Scientist: The target is a histidine kinase from Nostoc, possibly just one domain: MSQEKFINKINISTLLHDVSNAVVNESVVLKQMMDGEYGSTLQEIKTILISLWQTNNQVIQSIERYQSHQSRDRVIGLNPSLINEFDFSDLLNNLYQEYTPKVINRGLRLHYETCTEYPHGTRVKGDAIHLYRMCSNLLQNALSYTETGDIFLRLLNQGDDLVVLIEDTGVGIEPEDLANIFLPFYRGTISSPGSGLGLYIAMMVAYSHGLKLSVDSVVGKGTIFTIKFPYKVNNSYGVDGTIPKKPRLTHALPGRH

The starting design is a 63-residue minibinder: SKDEEFKETAQQLKEGFNSEILDTEDLGDRKILYQKHLGRNLMSIIDFVNDKVSKIEFQPYKD

Co-folded model of the target and the binder:
């Protein structure tokens, strides 16, 4: 299936209609806020403002992806003014706190698991907002495909590398869907309210930060998403400003045994 | 047939990601597909068990 066929599944008229609906919906919410329907203080309306901001960014990125098109997809680029060093364990703890009520409301359990020590600490250099979005998109996927059971959010080491695991005990992903779930706008056999961009965005954020992203899934048992932060020659995790060298093709793969 | 599912999936991924195949490994009941994403410094590594996709990894790659 070519990239042209993939874009042809997205009628330009339908994309513009969806964007127009999002703008109209945002205008309604903004008017309601101006009329006091969500409260009168910044603190009272903060949650709605964050929601509008997040939705707007997703729509903008969808439009930019379409415009970049054909033989040259636009990567979610690194904005140097947004690159900072921060503790990734704090990012994951915030994610855990955000998702705990959502997970409990679905009758599920969310577990946050860490190591007792990390050989090189847990600080990373990157765009914290996009890295949060990457993890949030993976966790939302786990929530969508788990009807009963548990979801695990783990911060681990593998040798010198810092590793994030997002595991669920859900239905798993059919091999046919697993091959395609990272394609933009792809939807599997399970209906979802999203645009089909969440996993694609997660892959692109990982790519832009020099991370490895993998998925391992067994139907009836669940799914594991793994994000690996390679420990680099400058003794850091995350963005170092250089493009990674070509990997060795025959011997550089995880799970090769 | 083992090779038919592998070849079909490899072709679908090639077309869907606008990628080219860099290499394949045949380890009996396990096969590995290496693809370079055209226009990007990105490689995908797809692990097949009995010709069904079992794992996919994306990592940075430069020509």

How does it sit?

Colleague: All structures and binding effects here are computed predictions, not laboratory measurements. The binder's fourth strand pairs with a target strand, Ile56 and Phe58 making backbone hydrogen bonds to target Val215 and Leu213. Binder Phe17 and Phe58 lie against target Phe182 and Met203, and binder Leu42 against target Met203 and Tyr207.

Scientist: Does the first trial, G16A/L42Y, lose affinity?

Colleague: No, it gains predicted affinity and becomes the working design. In the binder's helix, Gly16 only grazed target Leu183, whereas Ala16 rests on it and Phe182. Alanine suits helices and offers these nonpolar residues a methyl group. On the third strand, Tyr42 keeps leucine's partners. The pose shifts, and either replacement could be responsible.

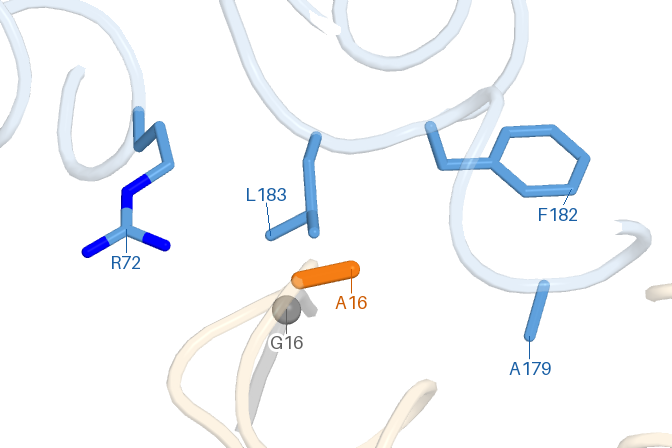
G16A near target Phe182 and Leu183, with the old side chain gray, the new one orange and target residues blue. Dashes in these pictures mark polar contacts in a single prediction; the text goes by what most predictions agree on, which may be fewer bonds.

Scientist: After L13Q/K14A, how well does it bind?

Colleague: Far less well, by prediction. Helix residue Leu13 sat against target Ala179, which polar glutamine hardly reaches, and binder Gln12 loses its contacts as the pose moves. Position 14 has no steady contact either way, though its replacement may still matter.

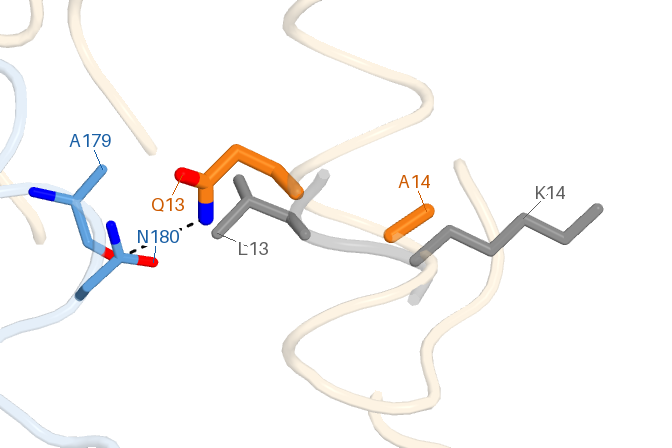
L13Q/K14A with target Ala179 and Asn180.

Scientist: I can only afford improvements. Does G28W/F58M/P60I qualify?

Colleague: It doesn't; predicted binding falls sharply, with no reliable pose. Loop residue Gly28 was peripheral, while binder Phe58 lay against target Phe182, Met203 and Leu213, and Pro60 against target Tyr207, Gly210 and Ile243. Losing the aromatic ring might hurt, but the replacements can't be separated.

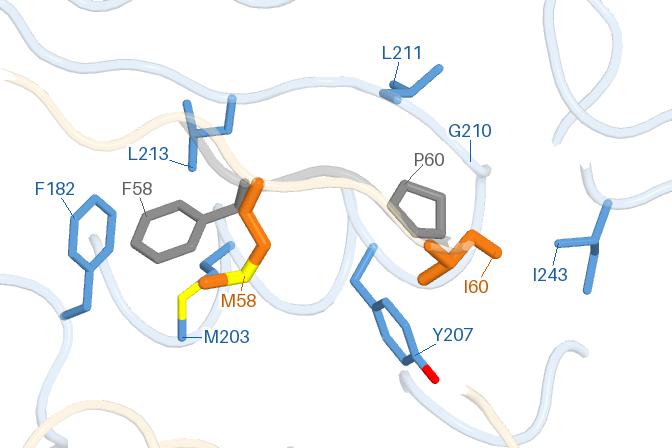
F58M/P60I with target Phe182, Met203, Tyr207 and Ile243.

Scientist: Does binding go down after Q12K/H37M/P60L?

Colleague: No, it is predicted to rise greatly, and all three are kept. On the second strand, His37 hydrogen-bonded to target Tyr200. Met37 instead nestles against target Met203, Met204 and Tyr207, with a backbone hydrogen bond to that tyrosine. Binder Lys12 and Leu60 largely keep their predecessors' contacts. Nonpolar packing at 37 is a plausible cause, but the pose also shifts, bringing binder Leu27 to target His251 and binder Ile45 to target Leu249.

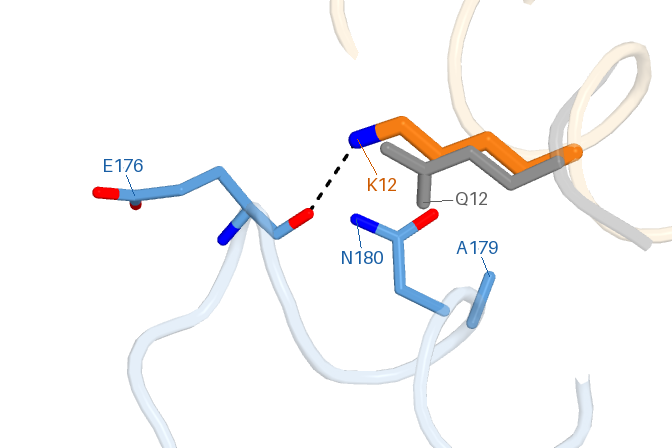
Q12K with target Glu176, Ala179 and Asn180.

Scientist: Does L13Q/M37F undermine the working design?

Colleague: No, predicted binding improves, and both are carried forward. Phe37 lays a ring against target Met204 and Tyr207 and keeps the backbone bond. Gln13 gives up target Ala179 and binder Lys12 loses contacts, while binder Phe17 gains target Leu183 and Tyr200. L13Q was also in a losing pair, so its effect may depend on context, or Phe37 may outweigh it.

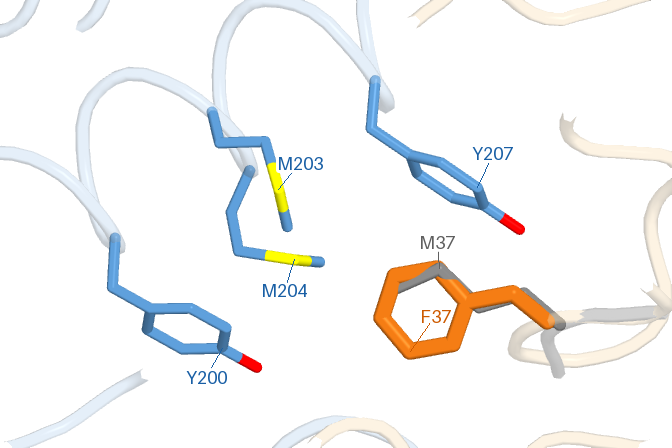
M37F with target Tyr200, Met203, Met204 and Tyr207.

Scientist: Does T9L/Y42S/V53I lose affinity?

Colleague: Yes, the predicted loss is large. Ser42 still touches target Tyr207, but binder Leu38 and Arg40 leave it, and Phe37 loses its bond to it. Perhaps the Tyr42 ring supports that cluster. In the helix, Leu9 gains target Ala179, while fourth-strand Ile53 loses it.

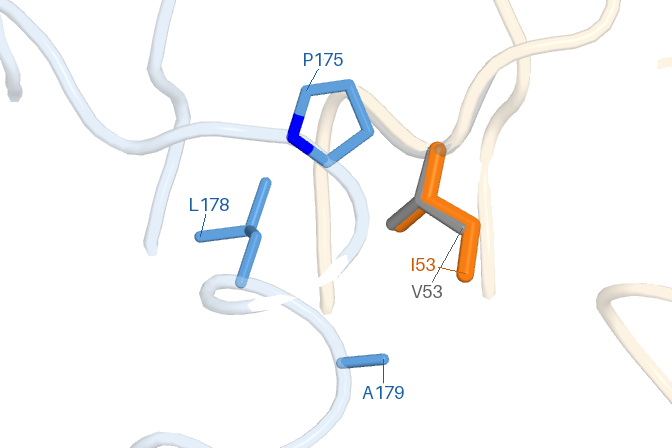
V53I with target Pro175, Leu178 and Ala179.

Scientist: How well does it bind after E15D/I56H?

Colleague: Far less well, the prediction suggests, and no pose is trustworthy. Binder Glu15 had no steady contact, whereas Ile56 lay against target Ala179 and Phe182 from the paired strand. A polar histidine on that nonpolar surface is the likelier cause.

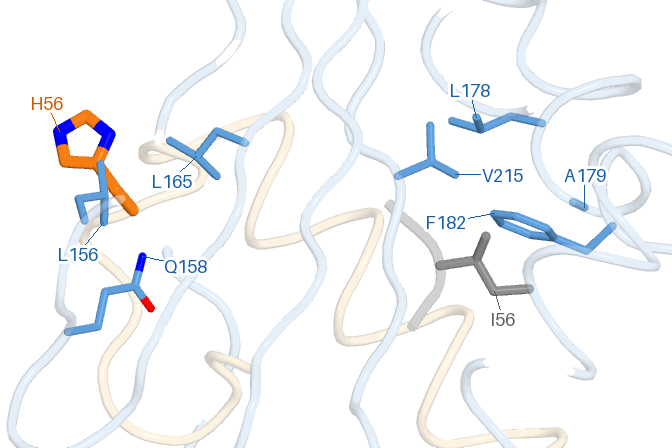
I56H, laid onto the earlier pose, with target Ala179, Phe182 and Val215.

Scientist: Does A16G/F17Y qualify as an improvement?

Colleague: It doesn't; predicted binding is about flat, so the working design stands. Tyr17 keeps phenylalanine's contacts and adds a hydrogen bond to the backbone of target Phe182, while Gly16 nearly lets go of target Leu183 and Pro184. The effects may cancel.

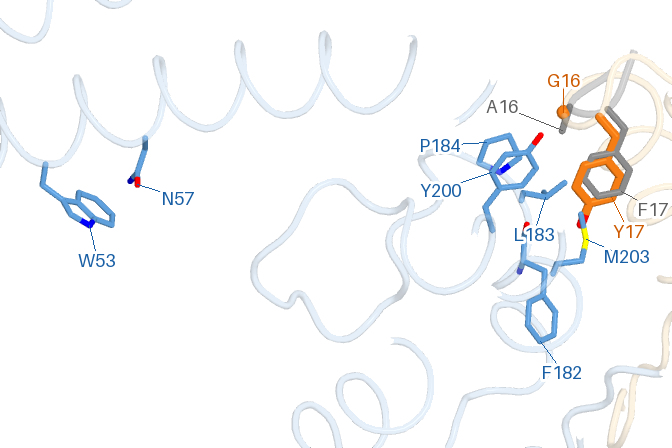
A16G/F17Y with target Phe182, Leu183, Pro184 and Tyr200.

Scientist: After R40T/F58Y, does binding go down?

Colleague: Yes, steeply, in the prediction. Third-strand Thr40 keeps target Tyr207 and adds Pro247, and Tyr58 keeps phenylalanine's partners, so local contacts explain little. The added hydroxyl may suit its nonpolar surroundings poorly. The pose also moves, costing binder Leu27 and Arg30 contacts with target Leu249 through His251.

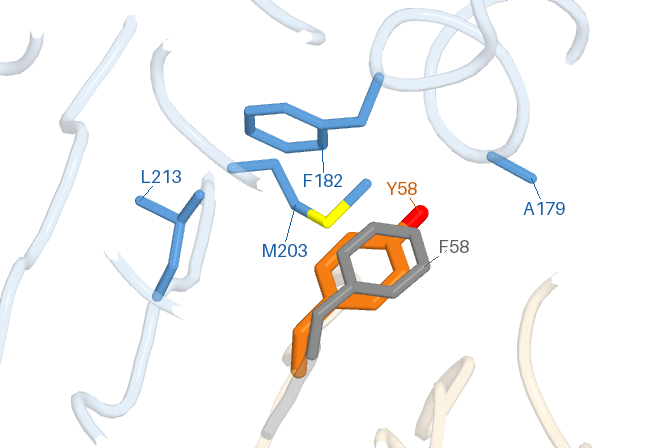
F58Y with target Phe182, Met203 and Leu213.

Scientist: Does K12S/I56V/E57S undermine the working design?

Colleague: No, it is predicted to keep pace, though it isn't adopted. Val56 trades target Ala179 and Phe182 for Leu178 and preserves the strand pairing. Ser57 adds a hydrogen bond to target Ser214, and position 12 stays marginal. Binder Leu27 and Arg30 lose the same contacts as in the previous trial, so that loss alone probably doesn't explain the fall there.

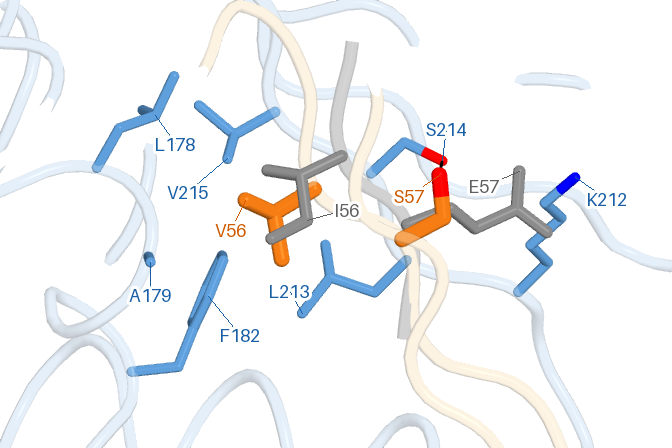
I56V/E57S with target Leu178, Ser214 and Val215.

Scientist: Does G28Y/I32T/K55D lose affinity?

Colleague: Yes, a great deal by prediction, and its placement is uncertain. Second-strand Ile32 touched target Leu249, and threonine offers less nonpolar surface. Binder Lys55 lay against target Asp216, which aspartate could repel. Gly28 had no steady contact, but its loop may need glycine's flexibility.

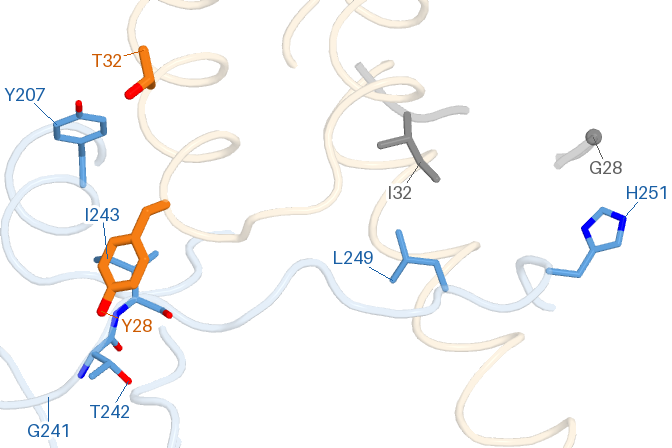
G28Y/I32T, laid onto the earlier pose, with target Leu249 and His251.

Scientist: After L38M/I56L, how well does it bind?

Colleague: About as well as before, by prediction, and neither is kept. Loop residue Met38 retains target Tyr207 and adds Ile76. Leu56 loses target Ala179 but holds Phe182 and the strand pairing, suggesting that several aliphatic shapes fit there.

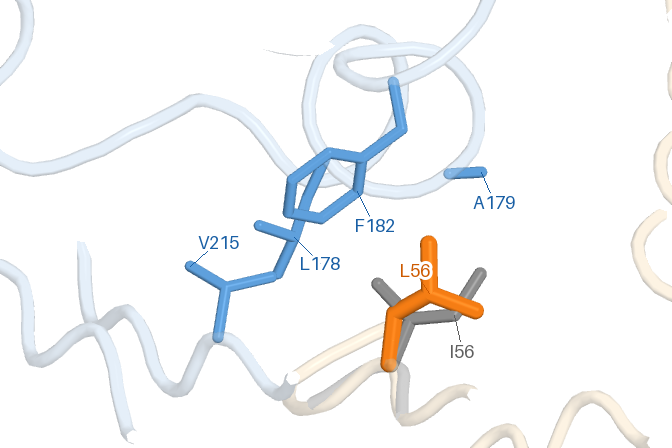
I56L with target Ala179, Phe182 and Val215.

Scientist: Does V53A/L60M earn a place in my budget?

Colleague: It doesn't; predicted binding drops sharply. Val53 covered target Leu178 and Ala179, whereas the shorter alanine only brushes the surface, and binder Ile56 loses target Phe182. Met60 keeps leucine's partners, so suspicion falls more on position 53.

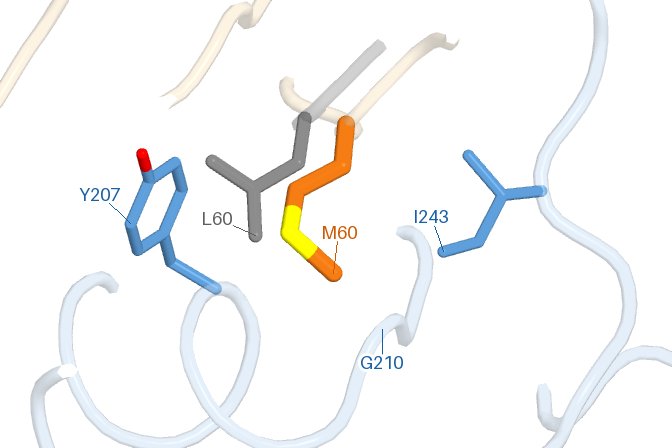
L60M with target Tyr207, Gly210 and Ile243.

Scientist: Does binding go down with Y42L/V53I?

Colleague: Yes, it is predicted to. Leu42 scarcely reaches target Tyr207, where tyrosine sat firmly, and Ile53 keeps target Ala179 but loses Leu178. Either could contribute.

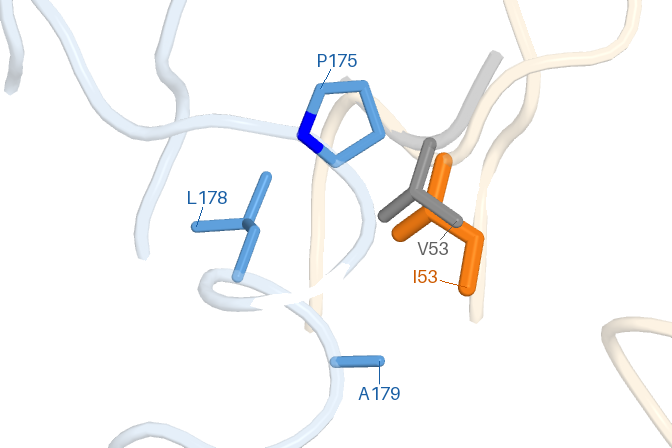
V53I beside target Pro175, Leu178 and Ala179.

Scientist: Does T9L/Y42L undermine the working design?

Colleague: Yes, modelled binding weakens. Leu9 meets target Ala179 more fully than threonine did, but Leu42 again slips from target Tyr207, and binder Ile56 loses target Phe182. The recurrence points toward Tyr42 mattering, though no trial isolates it.

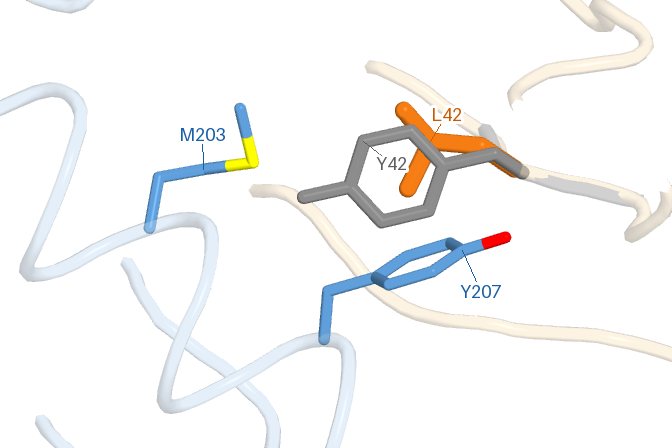
Y42L with target Met203 and Tyr207.

Scientist: Which design is best overall?

Colleague: The one carrying Q12K/L13Q/G16A/H37F/L42Y/P60L. It is predicted to bind far better than the start, with a confidently modelled interface: SKDEEFKETAQKQKEAFNSEILDTEDLGDRKILYQKFLGRNYMSIIDFVNDKVSKIEFQLYKD

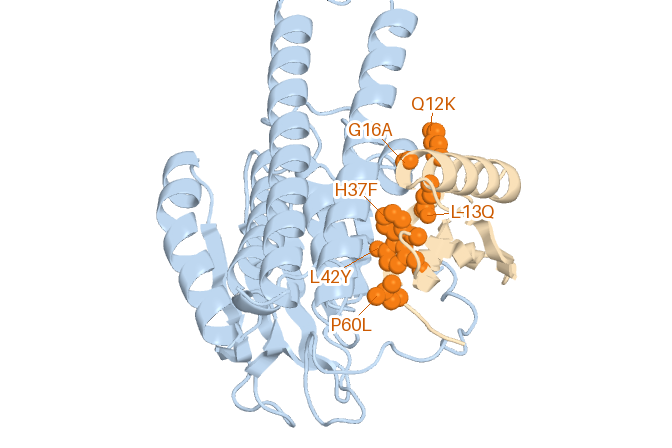
The final complex, with the target pale blue, the binder pale orange and side chains that differ from the start as orange spheres.

Scientist: What does this target want from a binder?

Colleague: The predictions favor a strand paired with target Leu213, Val215 and Ser217, carrying nonpolar side chains: valine at binder position 53, isoleucine, valine or leucine at 56, and phenylalanine at 58. They favor surrounding target Tyr207 with binder Phe37, Tyr42 and Leu60, and covering target Leu183 and Pro184 with a small residue at 16 and an aromatic one at 17.

They disfavor variants with smaller side chains at 42 or 53, added polarity at 56 or 58, bulk at 28, threonine at 32 or an acid facing target Asp216. Every trial combines replacements, so each of these preferences is an inference.